# Reading a nanobody interface, change by change

The target is BEN domain-containing protein 5-like from Rhipicephalinae, possibly a single domain of it.

Target sequence: MAPHSGPSKDSLFVKDLLLGIWPKDQLKNRSLQGKRCPRFPDRPAKAPLTPWKVEVMRDCYRRRLQRQGIPETLMPAALKQLNHFVVEKLADLERLAKR

Starting nanobody, numbered sequentially rather than by an antibody scheme: EVQLQASGGGLVQAGGSLRLSCAASGRTSSIAVTAWFRQAPGKEREFVTAIDFIIETTSYTDSVKGRFTISRDNAKNTVYLEMNSLKPEDTAVYYCATAKHLIEPGEYRPGNFDYWGQGTQVTVSS

Modelled complex:
């Protein structure tokens, strides 16, 4: 889990972190919090990722940001990007699974 | 695709010290956890200690707490086990193992590890 230093590679770090915390087969048909997709509200909600592992992931990402020197005043904004990267990776895995 | 080389075993008197090394090669960027297990003659392989690279914590079985220390040298892809105040009951073959994915703390069982090194013998004489 050491590669991908620097802010420009945060997305790659989070995507690799997902695969280090969950086996790939445990990421299929999952969502971050189990909420319905607002864009497709008539679709059933997907099962959420395991909550304690989500907390581990969030803590790991926070430590990365601290090591990058992100000021504490900017930390909340920088942490919000984690959800975006997770949603992107889960969507990518769904697309690859349908091929 | 990860290869592990365990070394550093030997014969030592009770109260002595040894340092074991577990050198990893191959696809080492995918290692999430490294652990040491040991197996005494006629016994099951048992958990000794682990270092988790995601949570960044260490775990120890109760009988080795305060005597053994696990650590990592990132530059060398090597995990160490420093064993102090050795006792005859520490006599065993020691194995290092790695896992590709996070293991729930407290679930460090042999079946949860993906790659294993060969053993290195530790013999503690009274």
């Amino acid at each position: 889990m050491a590669p991908h230093s620097g802010p420009s590679k945060d997305s790659l770090f989070v995507k690799d972190l997902l695969l280090g915390i969950w086996p790939k087969d445990q990421l299929k048909n999952r969502s971050l919090q189990g909420k319905r997709c607002p864009r497709f509200p008539d679709r059933p909600a997907k099962a959420p990722l395991t909550p304690w592992k989500v907390e581990v992931m969030r803590d790991c990402y926070r430590r990365r940001l601290q090591r990058q020197g992100i000021p504490e005043t900017l930390m909340p904004a920088a942490l919000k990007q984690l959800n975006h990267f997770v949603v992107e990776k889960l969507a990518d895995l769904e697309r690859l699974a349908k091929r | 695709e990860v290869q592990l080389q365990a070394s550093g075993g030997g014969l030592v008197q009770a109260g002595g010290s040894l340092r074991l090394s577990c050198a990893a090669s191959g696809r080492t960027s995918s290692i999430a956890v490294t652990a040491w297990f040991r197996q005494a003659p006629g016994k099951e392989r048992e958990f000794v200690t682990a270092i988790d690279f995601i949570i960044e914590t260490t775990s120890y079985t109760d009988s080795v707490k305060g005597r053994f220390t696990i650590s990592r040298d990132n530059a060398k892809n090597t995990v160490y086990l420093e064993m102090n105040s050795l006792k005859p009951e520490d006599t065993a073959v020691y194995y290092c193992a790695t896992a590709k994915h996070l293991i729930e703390p407290g679930e460090y069982r042999p079946g949860n590890f993906d790659y294993w090194g060969q053993g290195t013998q530790v013999t503690v004489s009274s």

Every structure and binding outcome here comes from computation, and none from experiment.

## Step 1

The binder's L102, in the CDR3 loop, rests against target I21, W52 and V56 and forms a backbone-to-backbone hydrogen bond with target G20. What happens with L to W at position 102?

Prediction: Predicted affinity falls sharply, and the binder can no longer be placed reliably. The large indole may not fit a hydrophobic patch that accommodates leucine.

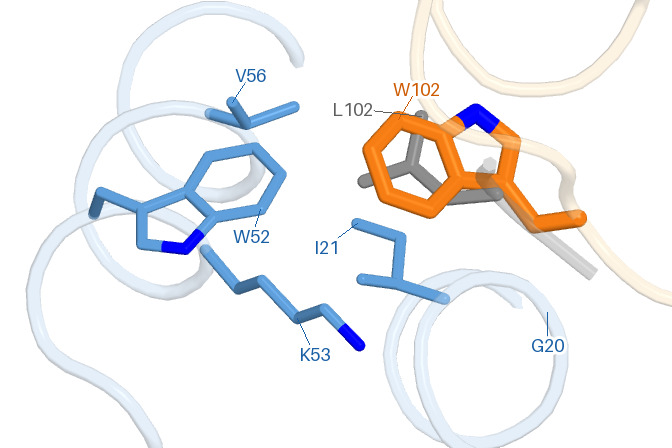
L to W at position 102, with the old side chain gray, the new one orange, and target G20, I21, W52, K53 and V56 blue. In every panel, a dashed line is a polar contact in that particular model; the text counts only contacts that most of the models share.

## Step 2

Binder I55, in CDR2, touches target V56, as L102 does. What do you expect from I to L at position 55 with L to P at position 102?

Prediction: There is a large fall in predicted affinity, with no dependable binding geometry. Proline lacks a backbone NH and could disturb the pairing with target G20, though neither change is tested alone.

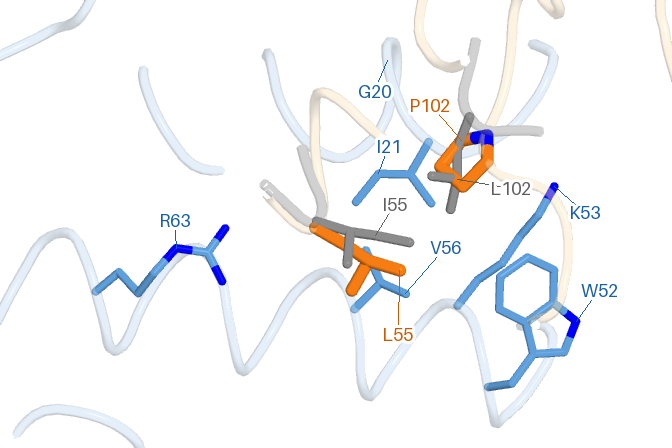
I to L at position 55 and L to P at position 102, with target G20, I21, W52, V56 and R63.

## Step 3

Binder I54, in CDR2, contacts target M1, G20 and I21, while its backbone hydrogen-bonds to target R63. How does I to L at position 54 fare?

Prediction: Predicted affinity falls steeply, and the docking becomes uncertain. These side chains are isomers, so the position of the branch probably matters here as well as hydrophobicity.

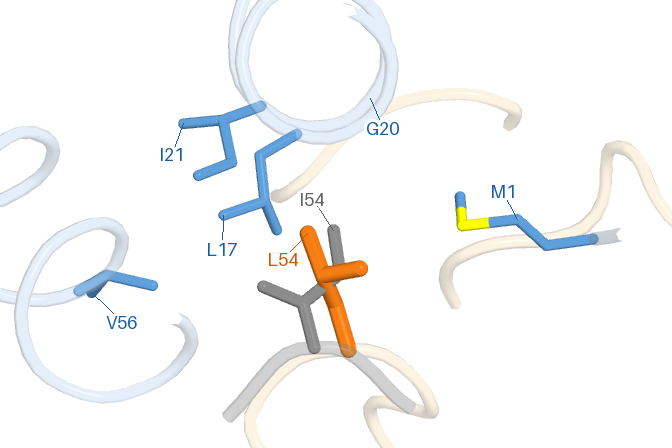
I to L at position 54, with target M1, L17, G20, I21 and V56.

## Step 4

Return to binder I55 and L102, which share target V56. What follows from I to Q at position 55 with L to Y at position 102?

Prediction: Predicted affinity falls far, leaving no trustworthy placement. A polar amide and a bulky phenol may each suit this hydrophobic surface poorly, but their effects cannot be separated.

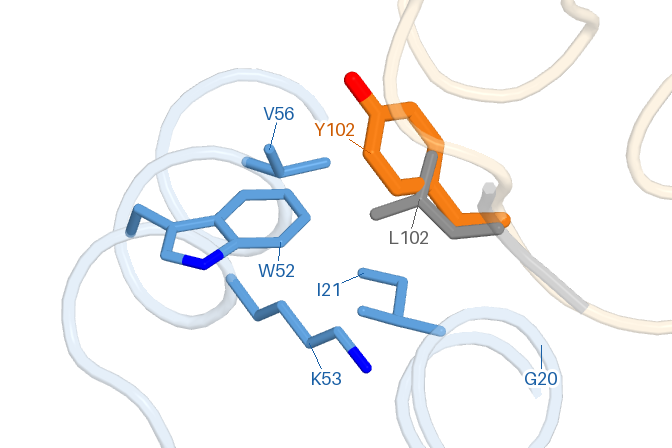
L to Y at position 102, with target G20, I21, W52, K53 and V56.

## Step 5

Binder H101, in CDR3, hydrogen-bonds to the backbone of target L19 and leans on target loop residues W22 and P23. What about H to Y at position 101?

Prediction: The fall in predicted affinity is large, and no clear complex emerges. Tyrosine's hydroxyl may reach too far to reproduce histidine's hydrogen bond.

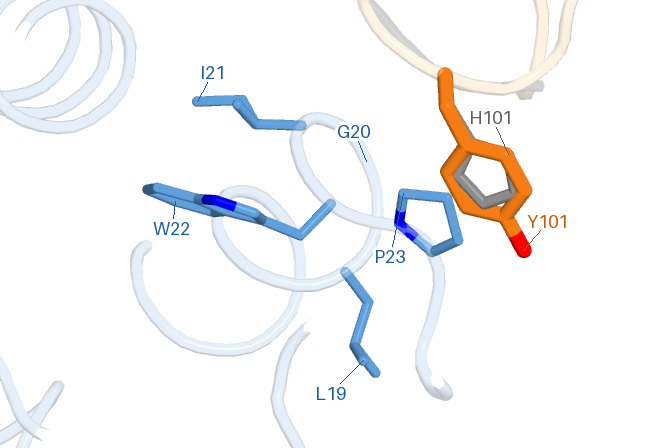
H to Y at position 101, with target L19 through P23.

## Step 6

Binder P105, in CDR3, lies against target W52. Where does P to D at position 105 lead?

Prediction: Predicted affinity falls. D105 makes no lasting contact with the target. A carboxylate is probably a poorer partner for the indole, and the loop may also miss proline's rigidity.

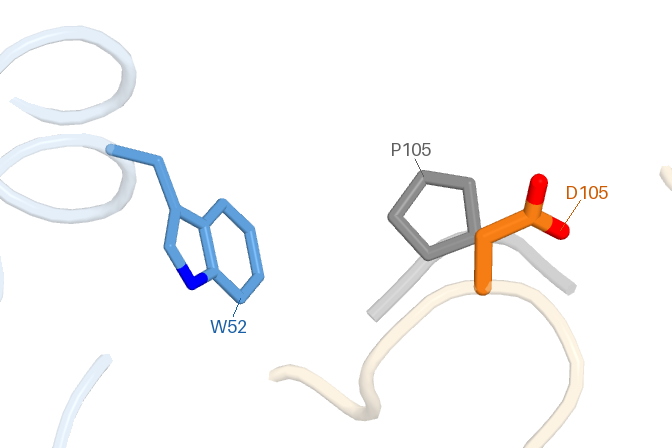
P to D at position 105, with target W52.

## Step 7

Binder F53, in CDR2, has no regular target partner, whereas E104, in CDR3, meets target W52. What comes of F to W at position 53 with E to P at position 104?

Prediction: Predicted affinity falls heavily, and the binder's position is unresolved. Proline could distort CDR3, although the larger ring at 53 may contribute.

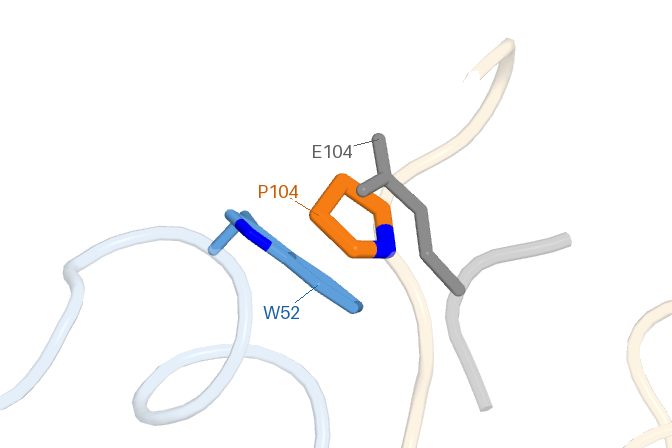
E to P at position 104, with target W52.

## Step 8

Binder I55 touches target V56, and its neighbor E56 lies along target R63, forming salt bridges with R63 and R67. What if we combine I to Y at position 55 and E to Y at position 56?

Prediction: A steep fall in predicted affinity follows, without a credible docked model. Removing the negative charge opposite the arginines is a plausible cause, as is crowding by the rings.

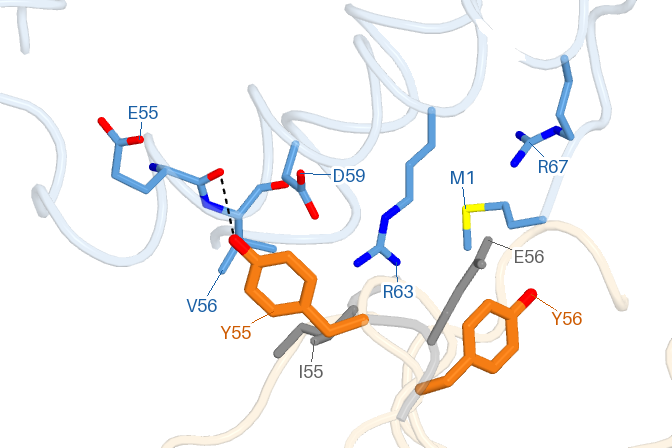
I to Y at position 55 and E to Y at position 56, with target V56, D59, R63 and R67.

## Step 9

Binder S29, in CDR1, makes no consistent target contact, and E104 rests on target W52. How about S to N at position 29 with E to P at position 104?

Prediction: Predicted affinity falls sharply, and the binding arrangement is uncertain. Suspicion rests on P104, shared with step 7, though it never appears alone.

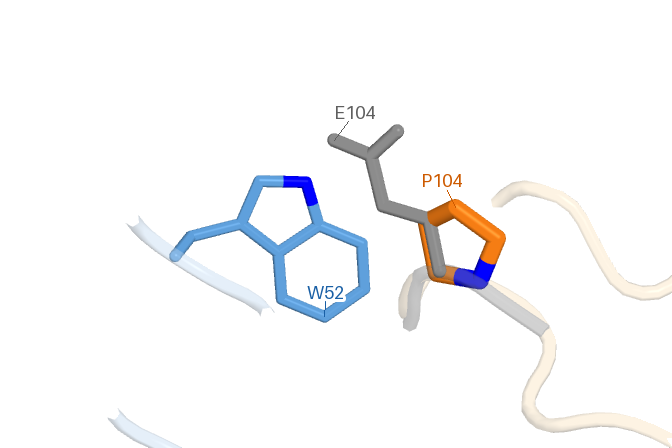
E to P at position 104, laid onto the parent's pose, with target W52.

## Step 10

The parent sequence is still the starting one, with binder H101 facing target L19, W22 and P23. What does H to N at position 101 do?

Prediction: Predicted affinity rises, and this becomes the parent sequence. N101 hydrogen-bonds to the backbone of target L19, G20 and W22 and still touches P23, although binder P105 loses contact with target W52. The compact amide seems well suited to backbone groups exposed where a target helix gives way to a loop.

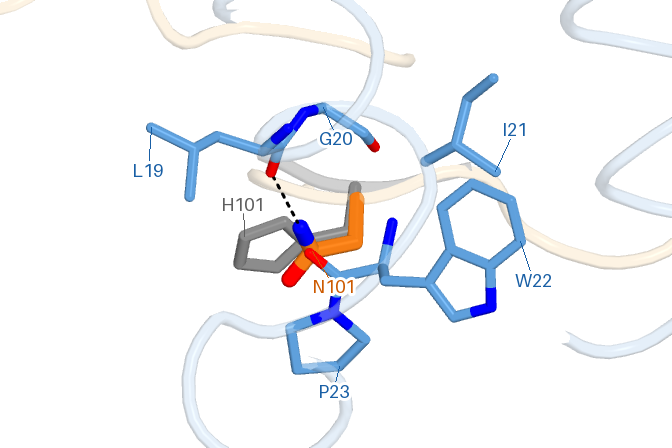
H to N at position 101, with target L19 through P23.

## Step 11

In this parent sequence, F53 grazes target M1 and E56 pairs with target R63 and R67. What is your guess for F to Y at position 53 with E to P at position 56?

Prediction: Predicted affinity falls a long way, and the binder finds no reliable placement. Proline removes the charge and constrains CDR2, making it the likelier cause.

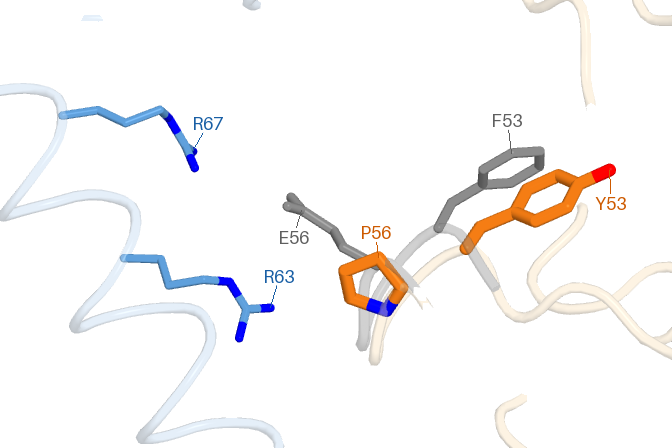
F to Y at position 53 and E to P at position 56, with target R63 and R67.

## Step 12

Binder K100 brushes target L19 and G20, while N101 hydrogen-bonds to the target backbone there. What results from K to A at position 100 with N to T at position 101?

Prediction: The result is a fall in predicted affinity. A100 keeps the faint contacts and P105 regains target W52, but T101 merely rests on target G20. Threonine may be too short to replace the amide's hydrogen bonds, though losing lysine could also matter.

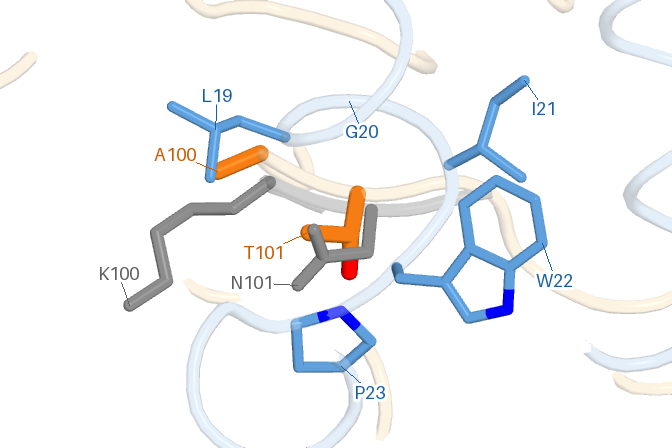
K to A at position 100 and N to T at position 101, with target L19 through P23.

## Step 13

Binder E56 forms salt bridges with R63 and R67 on a target helix. How does E to T at position 56 compare?

Prediction: Predicted affinity falls greatly. T56 only skims target R63, the salt bridges vanish, and binder I55 leaves target V56. This isolated change suggests that glutamate's charge and reach help seat the neighboring part of CDR2 too.

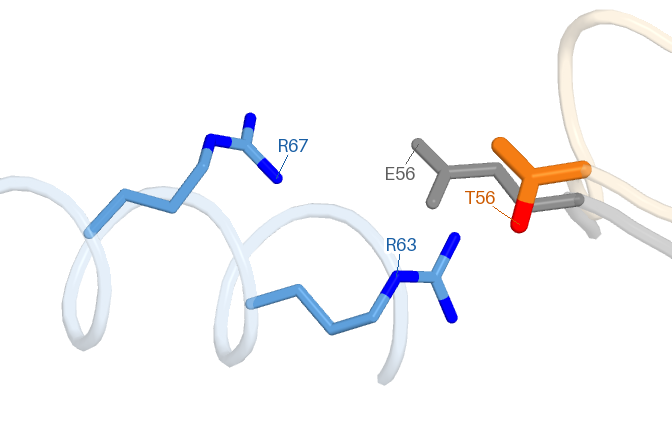
E to T at position 56, with target R63 and R67.

## Step 14

Binder N101 bonds to the backbone of target L19, G20 and W22 and touches P23. What happens with N to G at position 101?

Prediction: Predicted affinity falls far below the parent's. G101 has only glancing contact with target G20, I21 and P23. Binder L102 gains a backbone hydrogen bond with target I21, but binder I54 and E56 lose their hold on target R63. Removing the amide may loosen CDR3 and shift the whole binder.

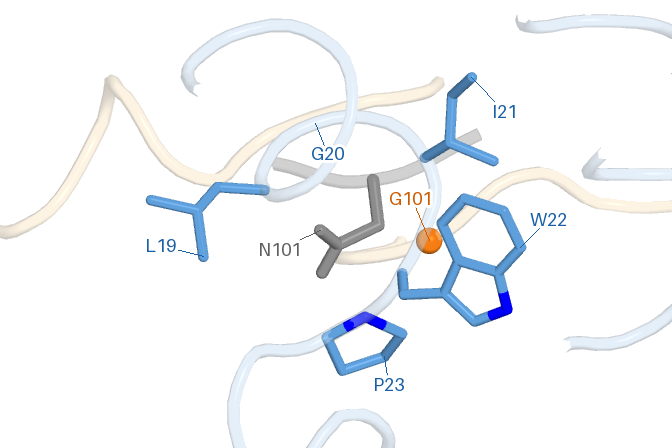
N to G at position 101, with target L19 through P23.

## Step 15

Binder S29 still has no persistent target partner. What do you expect from S to A at position 29?

Prediction: Predicted affinity holds about level, and the parent sequence keeps serine. A29 likewise makes no lasting contact, suggesting that the hydroxyl contributes little.

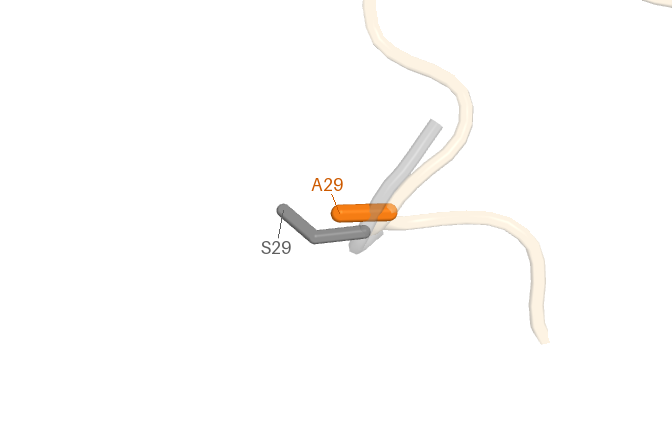
S to A at position 29, with no target residue close enough to draw.

## Step 16

Binder I54 sits against target G20 and I21, with its backbone bonded to R63, and binder K100 lightly touches target L19 and G20. What about I to R at position 54 with K to H at position 100?

Prediction: Predicted affinity falls severely, with no convincing bound arrangement. A long, charged arginine probably suits isoleucine's nonpolar site poorly, but histidine's share is unknown.

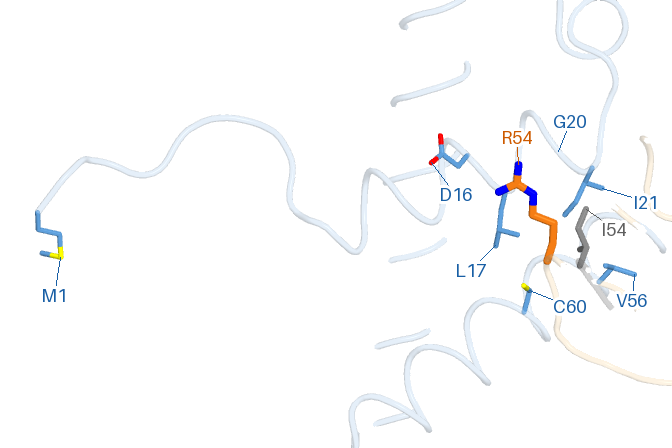
I to R at position 54, with target L17, G20, I21, V56 and C60.

## Step 17

Binder F53 just reaches target M1. Where does F to Y at position 53 lead on its own?

Prediction: Predicted affinity is essentially unchanged, and the parent sequence stands. Y53 has no stable target contact. This tolerance points toward P56 as the trouble in step 11.

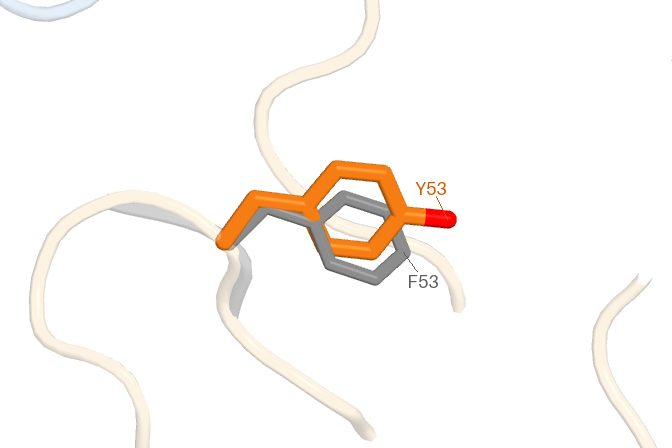
F to Y at position 53, with no target residue near enough to show.

## Step 18

In the binder's CDR1, S29 lacks a regular target contact and A32 grazes target G20. What follows from S to M at position 29 with A to V at position 32?

Prediction: Predicted affinity rises, and both changes enter the parent sequence. M29 finds no steady partner, while V32 settles against target G20 and binder I54 gains target L17 and C60. Valine plausibly fills space beside glycine, which has no side chain, though neither change is tested separately.

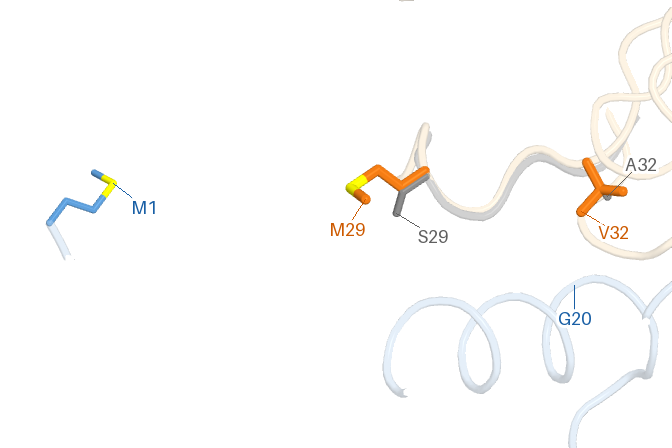
S to M at position 29 and A to V at position 32, with target M1 and G20.

## Step 19

Binder I55 meets target V56, and binder E104 meets target W52. What comes of I to R at position 55 with E to A at position 104?

Prediction: There is a large fall in predicted affinity, so neither change is kept. R55 still contacts target V56, and A104 still contacts target W52. The contacts do not explain this result.

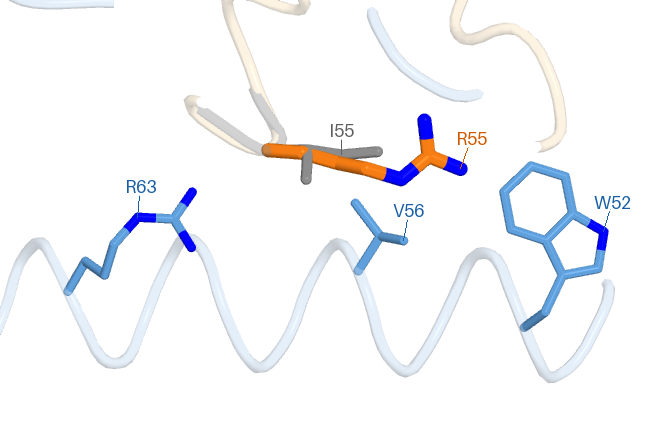
I to R at position 55, with target W52, V56 and R63.

## What does this target want?

The best design comes from step 18 and carries S to M at position 29, A to V at position 32 and H to N at position 101. Its predicted affinity is far above the starting design's, and its interface is modelled with moderate confidence.

Final sequence: EVQLQASGGGLVQAGGSLRLSCAASGRTMSIVVTAWFRQAPGKEREFVTAIDFIIETTSYTDSVKGRFTISRDNAKNTVYLEMNSLKPEDTAVYYCATAKNLIEPGEYRPGNFDYWGQGTQVTVSS

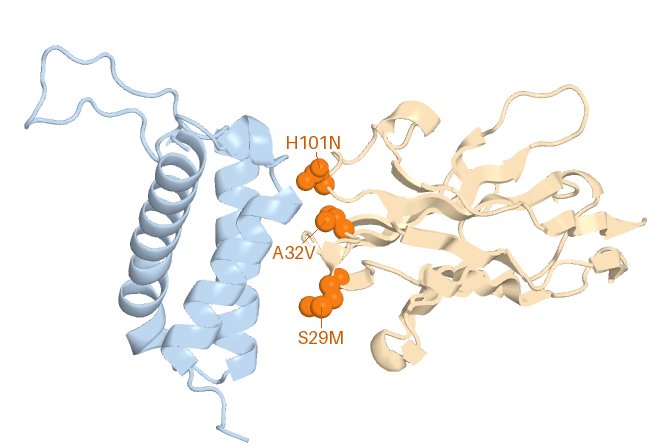
The final complex, with the target pale blue, the binder pale orange and the side chains that differ from the start as orange spheres.

The predictions favor closely fitting aliphatic side chains against the target's helices. Binder I54 covers target L17, G20, I21 and C60, binder I55 meets V56, and binder L102 spans I21, W52 and V56. Binder V32, introduced alongside M29, adds contact with target G20, and binder E104 lies against target W52.

They also favor specific polar partners: asparagine at binder position 101 for the target backbone at L19 and W22, and glutamate at 56 for target R63 and R67. The backbones of binder I54 and L102 add hydrogen bonds to target R63 and G20, respectively.

Alanine at 29 and tyrosine at 53 are tolerated. The predictions argue against large aromatics at 101 or 102, glycine at 101, aspartate at 105, losing the charge at 56, and even leucine at 54. Replacing I55 or E104, or putting proline at 56 or 102, also looks unfavorable, though that evidence comes only from paired changes.